# Mutating a minibinder against the response regulator UvrY

The target is the response regulator UvrY from Salinivirgaceae.

Target sequence: MDLIRIVLVDDHKLLLSSMKVMLEKEDFIEVVGKAYNGKDFLEMMDNIEFDMVLMDIDMPGMNGIEAARGALSRRPDIKIITVSMFDDFDNYNQVIEAGVHGFVVKNAEIRELLEAIYSVWRNEKYFSPQLLENAIEYMSNRQDKSKVKYLLSKREMQVLKLISEGLSSNEIAANLDISPRTVEKHRDALLKKTKSKNAVTLAVFASKHGLLD

Starting binder sequence: NKAEERFEKMGEKFQKARDKYEDAIDELDEQEDEASEEEKKKNKKKKQKLEQLEPLFIFYMDKLLKAADKGGSDDELNEIFEEYLKYVKKVLQ

The predicted pose of the binder on its target:
Amino acid sequence: MDLIRIVLVDDHKLLLSSMKVMLEKEDFIEVVGKAYNGKDFLEMMDNIEFDMVLMDIDMPGMNGIEAARGALSRRPDIKIITVSMFDDFDNYNQVIEAGVHGFVVKNAEIRELLEAIYSVWRNEKYFSPQLLENAIEYMSNRQDKSKVKYLLSKREMQVLKLISEGLSSNEIAANLDISPRTVEKHRDALLKKTKSKNAVTLAVFASKHGLLD
Amino acid sequence: NKAEERFEKMGEKFQKARDKYEDAIDELDEQEDEASEEEKKKNKKKKQKLEQLEPLFIFYMDKLLKAADKGGSDDELNEIFEEYLKYVKKVLQ
């Protein structure tokens, strides 16, 4: 496996030092630079050889998304993984449109960050599961709320309909010919995706978005 | 509305691809109680790979929606779907 040369960009100096130590435990990763803002990163690009950047988008001053766009405009071949706080929903659309290759939440375990690095190195995209919660909120805020139905799977829609009809998990399991445990899994996914607390609020969500017809 | 119709048609293709890996996840979950410890470890890794397809589904559905809203051609919309399908097929192999 070839050496992956990484630049770290974050305004928090101790975090970058810790990240360097943790990432360089991998034989195939070398941190070749650190920058503490987007402007310094863009200036650094001319003087350093690297393959990938981990870019904090929560930095004050020049926005990490603006830095990502600038970097790709100059060197389209580099890989960019953005790092964001969990609640940074306002940047979702801009992150996706900037053409970044990955997105990881800032408090993710090192294993997730390593998986993102290796996936993106293989020319794959990597997006943290937290993106799903942001996408539902994003779609709910668009004028065309009818697209929310595409965020729910076929099985989730079946379970949602039967919950709305008042069936218990055991009754739903019998109806769909799957185990009650699998029904509970889909129910839990529905509650999380819709930010509903119980079957009543889930049914209200379904009615509000036209999912029961 | 022709943009909405084209999005709906491609959206159905995306849903069919999602159904395949969701069925695979459900099969792994249904087998859990009877699996050996060796099988549980192997199934956990496979399940994790399948579950990572869901954030990618959201990414490509958003890309599809935006392309359809801008009046993208059928070829452009199909290219977005085919890129997503590449990930699905790779994981389902």

All structures and binding effects described here are computed rather than measured.

## Mutant 1

We try tryptophan in place of the binder's Phe7, arginine in place of Glu8 and valine in place of Asp33; predicted binding holds steady. Trp7 lies against target Lys147 and Tyr150, as the phenylalanine does. Arg8 gives up a salt bridge to target Lys149 and a hydrogen bond to Tyr150, and Val33 drops a salt bridge to target Arg181, so these links seem dispensable. The starting design remains the current lead.

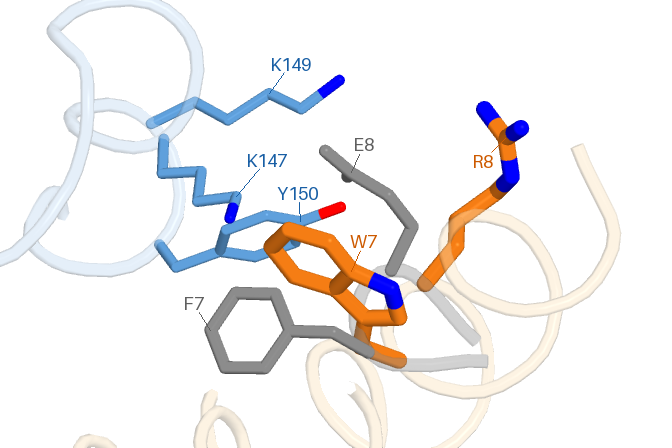
Trp7 and Arg8 near target Lys147, Lys149 and Tyr150, with old side chains gray, new ones orange and target residues blue. Each close-up shows one of several predicted models, with close polar atoms joined by dashes; the text follows the consensus of the predictions, so the two can differ.

## Mutant 2

For binding to the target, arginine in place of Glu83 is predicted to be beneficial. On helix 3, the glutamate has no stable partner and the arginine only grazes target Asn93, which explains little. The pose shifts, however: binder Phe59 trades target Lys125 for Phe89 and Tyr92, and binder Glu30 meets target Ile178. The gain may come from this reseating. This mutant becomes the current lead.

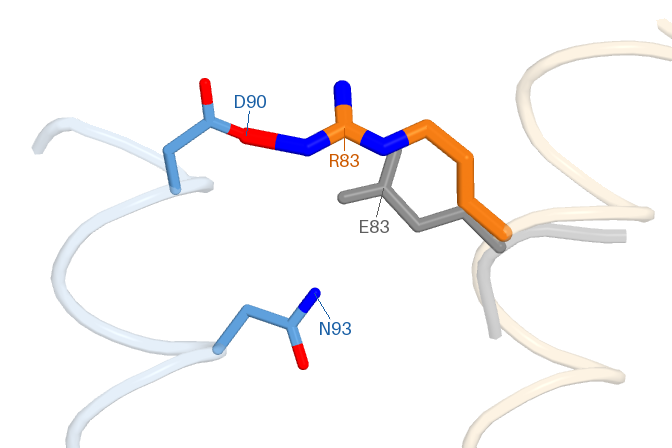
Arg83 near target Asp90 and Asn93, with the old binder laid onto the new pose.

## Mutant 3

With leucine in place of Pro55 and serine in place of Leu56, interaction with the target is expected to be essentially unaffected. On helix 2, Leu55 gains contact with target Tyr92, Leu131 and Leu132, while position 56 stays unengaged. Binder Glu54 loses its salt bridge to target Lys193, perhaps cancelling the extra hydrophobic contact. Neither mutation is kept.

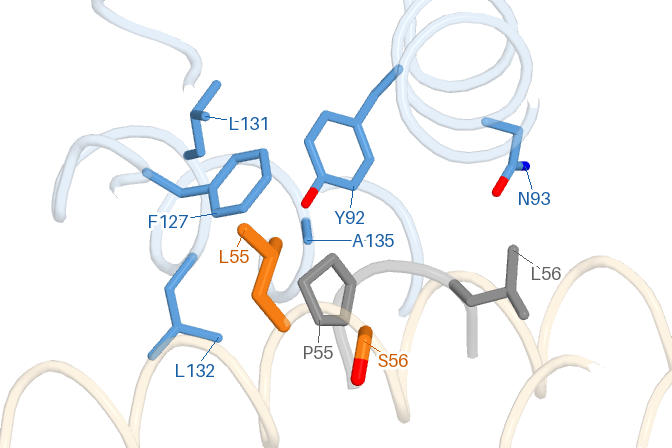
Leu55 and Ser56 with target Tyr92, Phe127, Leu131 and Leu132.

## Mutant 4

The outcome of leucine in place of Arg18 and isoleucine in place of Phe59 is a predicted loss of engagement. Leu18 cannot make the arginine's hydrogen bonds to the target backbone at Leu151 and Leu152. Ile59 keeps target Tyr92 but exchanges Phe89 and Leu131 for Asn93. Either mutation could be responsible, and the current lead stands.

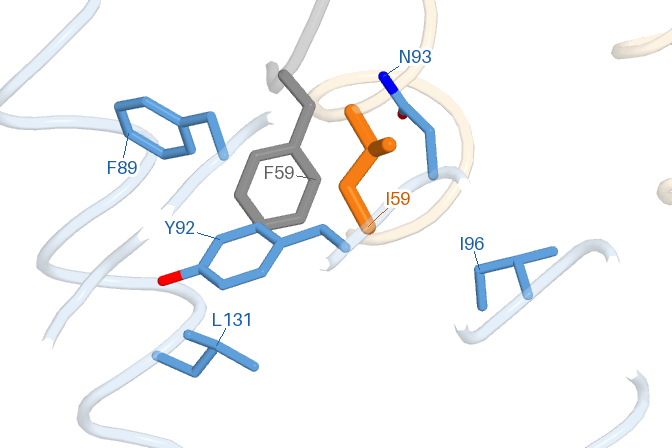
Ile59 with target Phe89, Tyr92, Asn93, Ile96 and Leu131.

## Mutant 5

We try methionine in place of both Arg18 and Phe59; modelled binding drops. Met18 holds no lasting contact, and Met59 retains target Phe89 and Tyr92 but loses Leu131. A flexible chain may suit this aromatic patch less well than a ring, although the two mutations cannot be separated. Both are discarded.

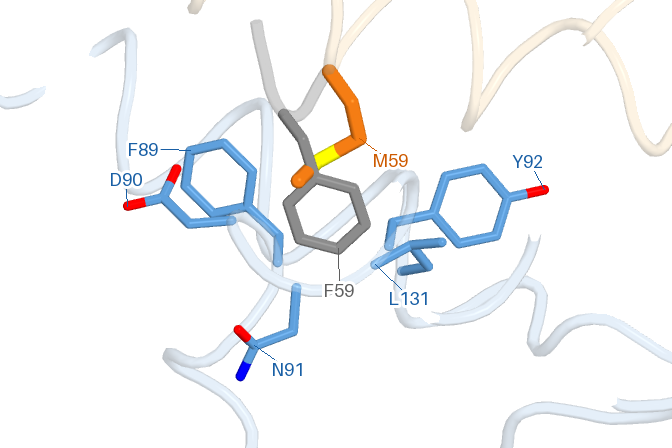
Met59 with target Phe89, Tyr92 and Leu131.

## Mutant 6

For binding, glutamate in place of Asp29 with histidine in place of Tyr87 is computed to be inconsequential. The longer acid preserves the salt bridge to target Lys185, suggesting that its length matters little. His87 rests against target Ile96, whereas the tyrosine skims Asn93 and Glu97. The current lead is unchanged.

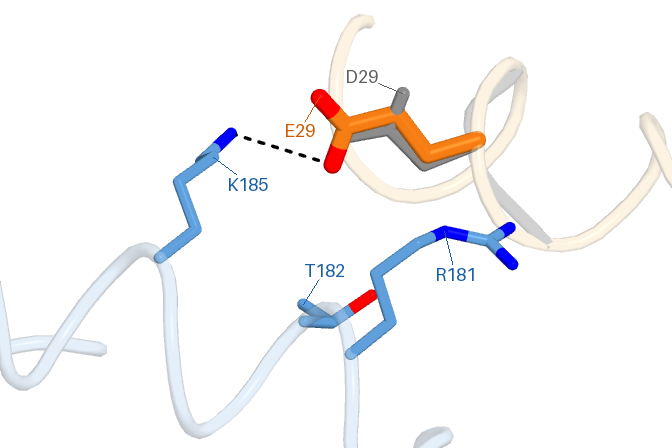
Glu29 near target Arg181, Thr182 and Lys185, with the old binder laid onto the new pose.

## Mutant 7

With alanine in place of Gly11 and aspartate in place of Glu22, interaction is predicted to be favored. Ala11 sets a methyl group against target Tyr150, where glycine offers nothing, and alanine generally stabilizes a helix too. Asp22, like the glutamate, only brushes target Ser153. The alanine is the likelier contributor, though it is not tested alone. Both helix 1 mutations enter the current lead.

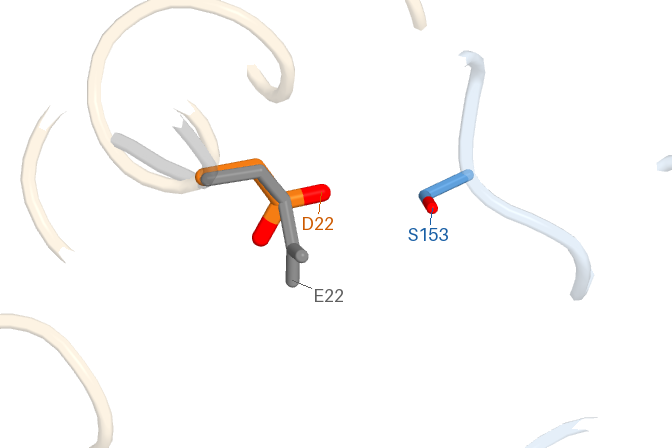
Asp22 beside target Ser153, with the old binder laid onto the new pose.

## Mutant 8

The outcome of glutamate in place of Leu65 is a computed loss of engagement. The leucine leans on target Arg142 and Lys147, and the glutamate forms salt bridges with both. Those side chains have long hydrocarbon stems, and covering them is probably worth more than ion pairs that must compete with water. Leu65 stays.

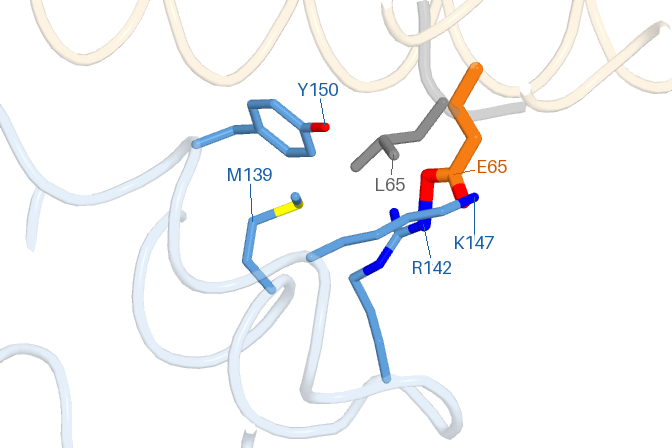
Glu65 with target Met139, Arg142, Lys147 and Tyr150.

## Mutant 9

We try phenylalanine in place of Ile58; predicted binding drops sharply. The isoleucine nestles among target Phe89, Ala135, Met139 and Leu151. Of these the ring keeps only Leu151, reaching instead to Leu132 and Lys193. It appears too bulky or too flat for this hydrophobic site, and Ile58 is retained.

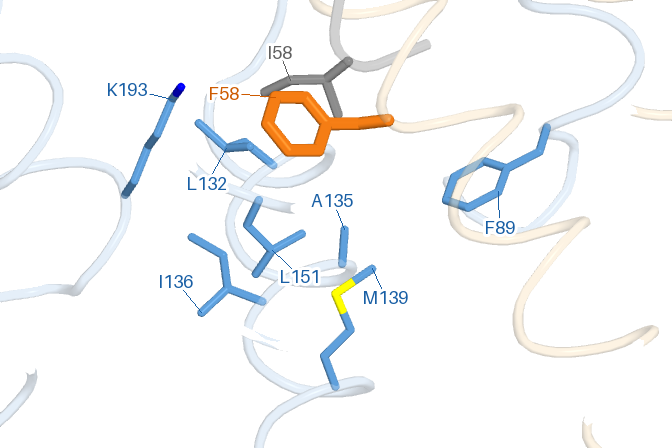
Phe58 with target Phe89, Leu132, Ala135, Met139, Leu151 and Lys193.

## Mutant 10

For binding, the combination of asparagine in place of Arg18, glutamate in place of Lys20 and serine in place of Lys66 is predicted to be beneficial. Asn18 gives up hydrogen bonds to the target backbone but also removes a positive charge near target Lys193. Nearby, binder Asp19 and Asp22 gain hydrogen bonds to the target's Lys154 backbone and Ser153, respectively. Position 66 swaps its hydrogen bond to target Tyr138 for bonds to Arg142 and Gln143, while position 20 remains unengaged.

Mutants 4 and 5 also remove Arg18, so charge relief is no guarantee, and their losses now point more toward Phe59. All three mutations join the current lead, with the credit unresolved.

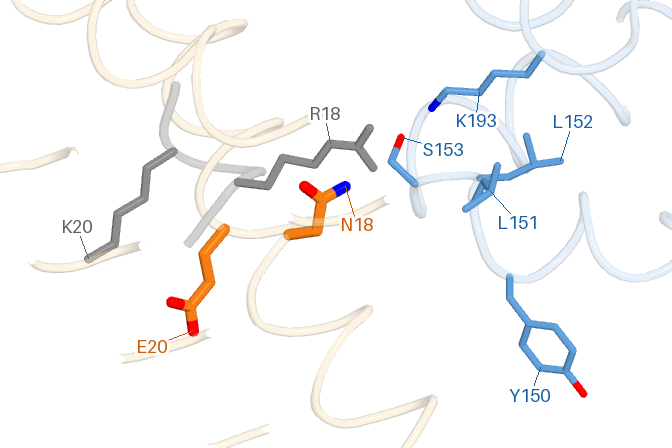
Asn18 and Glu20 with target Tyr150 through Ser153 and Lys193.

## Mutant 11

With tyrosine in place of Phe57, isoleucine in place of Asp62 and lysine in place of Asp69, interaction is expected to be strongly disfavored. Ile62 forfeits a salt bridge to target Arg142 and a hydrogen bond to Gln143. Lys69 pairs with target Asp144 but approaches the positive Arg142. Tyr57 bonds to the backbone of target Tyr150, while binder Glu8 and Gln15 lose their hydrogen bonds to that residue. Any of these could hurt, and none is kept.

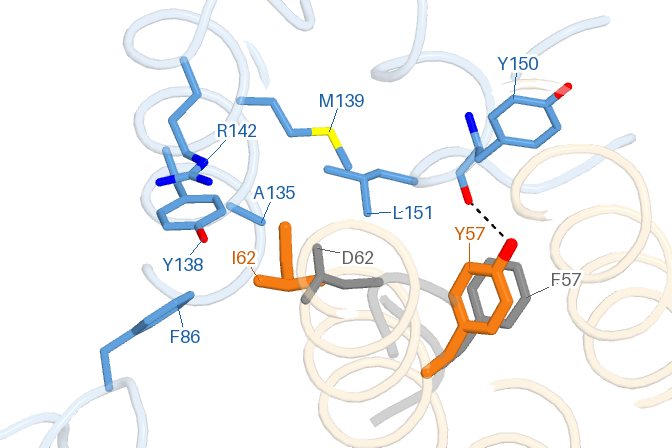
Ile62 and Tyr57 with target Tyr138, Met139, Arg142, Tyr150 and Leu151.

## Mutant 12

The outcome of alanine in place of Gln15 and lysine in place of Asp69 is a large predicted loss. In the current lead, Gln15 lies against target Tyr150 and hydrogen bonds to its backbone, while Asp69 has no regular partner. That makes Ala15 the suspect, but the mutant cannot be placed reliably on the target, so its contacts are unknown. The current lead stands.

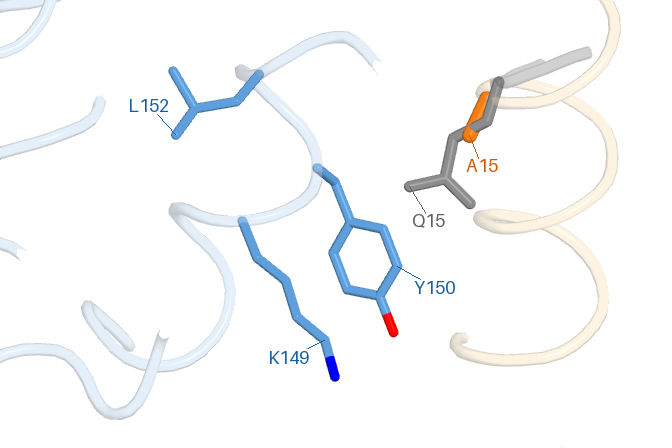
The Ala15 mutation site with target Lys149, Tyr150 and Leu152.

## Mutant 13

We try leucine in place of Asp29, lysine in place of Leu50 and serine in place of Ala67; modelled binding falls steeply. Leu29 touches target Lys185 but cannot keep the salt bridge. Positions 50 and 67 make no consistent target contact before or after, though polar residues there might unsettle the binder's fold. The contacts hardly explain so large a loss. All three mutations are dropped.

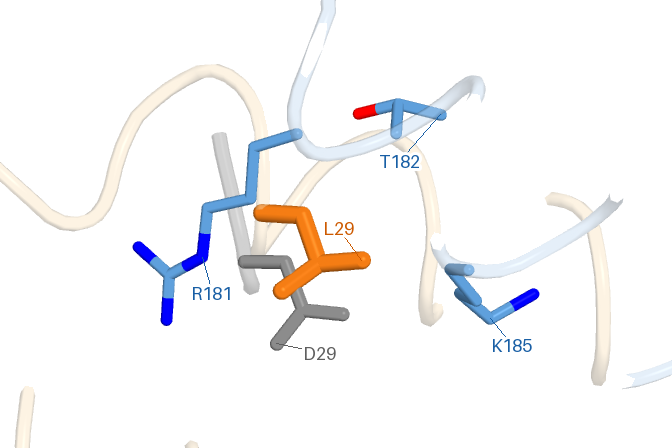
Leu29 with target Arg181, Thr182 and Lys185.

## Mutant 14

For binding, the combination of phenylalanine in place of Gln15, glutamate in place of Lys45 and histidine in place of Phe59 is computed to be very harmful. No trustworthy pose emerges, so we can only reason from the old contacts. Phe15 cannot reproduce the hydrogen bond to target Tyr150, Glu45 might repel target Glu124, and His59 would bring polarity to target Phe89 and Tyr138. None goes forward.

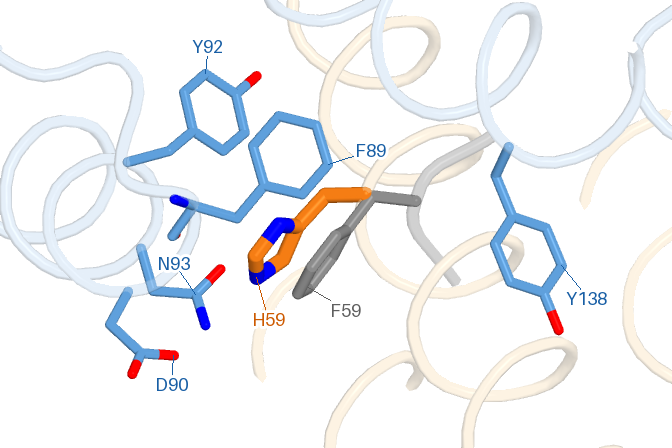
The His59 mutation site with target Phe89, Tyr92 and Tyr138.

## Mutant 15

With lysine in place of both Glu12 and Asp69, interaction is predicted to be essentially unaffected. Position 12 stays unengaged, and Lys69 gains a hydrogen bond to target Gln143. Lys69 thus seems tolerable, which implicates the other mutations in mutants 11 and 12. The current lead is unchanged.

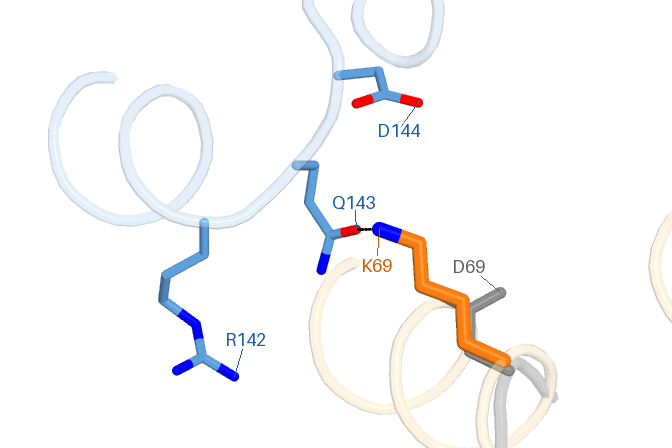
Lys69 with target Arg142, Gln143 and Asp144.

## Mutant 16

The outcome of tyrosine in place of Phe57, on its own, is a large predicted loss. The phenylalanine rests against target Leu151, whereas the tyrosine hydrogen bonds to the backbone of target Tyr150. Binder Gln15 loses its own bond to that backbone, just as in mutant 11, so the added hydroxyl plausibly displaces a more valuable partner. Phe57 stays.

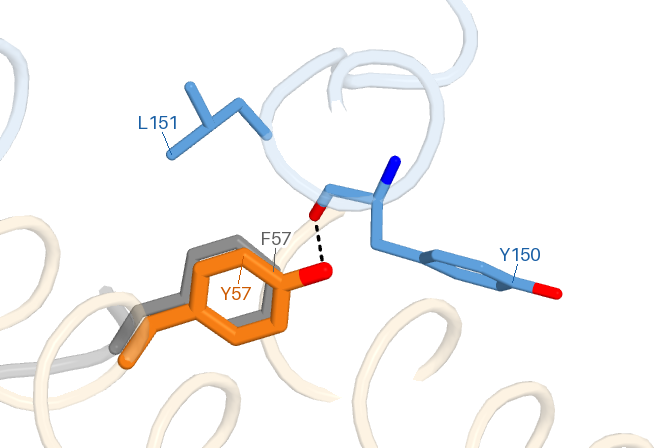
Tyr57 with target Tyr150 and Leu151.

## The final design

The best design is mutant 10, predicted to bind far better than the start. It carries Ala11, Asn18, Glu20, Asp22, Ser66 and Arg83.

Final sequence: NKAEERFEKMAEKFQKANDEYDDAIDELDEQEDEASEEEKKKNKKKKQKLEQLEPLFIFYMDKLLSAADKGGSDDELNEIFERYLKYVKKVLQ

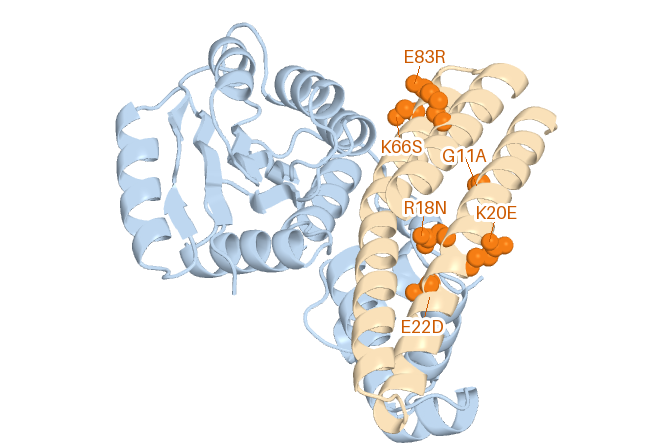
The final complex, with the target pale blue, the binder pale orange and the mutated side chains as orange spheres.

## What UvrY wants from a binder

On helix 1, the predictions favor surrounding target Tyr150 with an aromatic residue at binder position 7, a small Ala11 and a hydrogen-bonding Gln15. Further along, they favor acids: binder Asp26 pairs with target Arg155 and Lys185, either acid at position 29 reaches Lys185, and binder Glu30 bonds to target Ser179 and Thr182.

On helix 2, they favor closely fitted hydrophobic residues: Phe57 against target Leu151, Ile58 beside target Ala135 and Met139, Phe59 at target Phe89, and Leu65 along target Lys147. Binder Asp62 and Ser66 supply polar partners for target Arg142 and Gln143. On helix 3, arginine is preferred to glutamate at position 83.

The predictions argue most directly against tyrosine at binder position 57, phenylalanine at 58 and glutamate at 65. Less certainly, they discourage replacing Gln15 or Phe59, or removing the acids at 29 and 62. Across this interface, they favor preserving a snug fit over adding a hydrogen bond or salt bridge at its expense.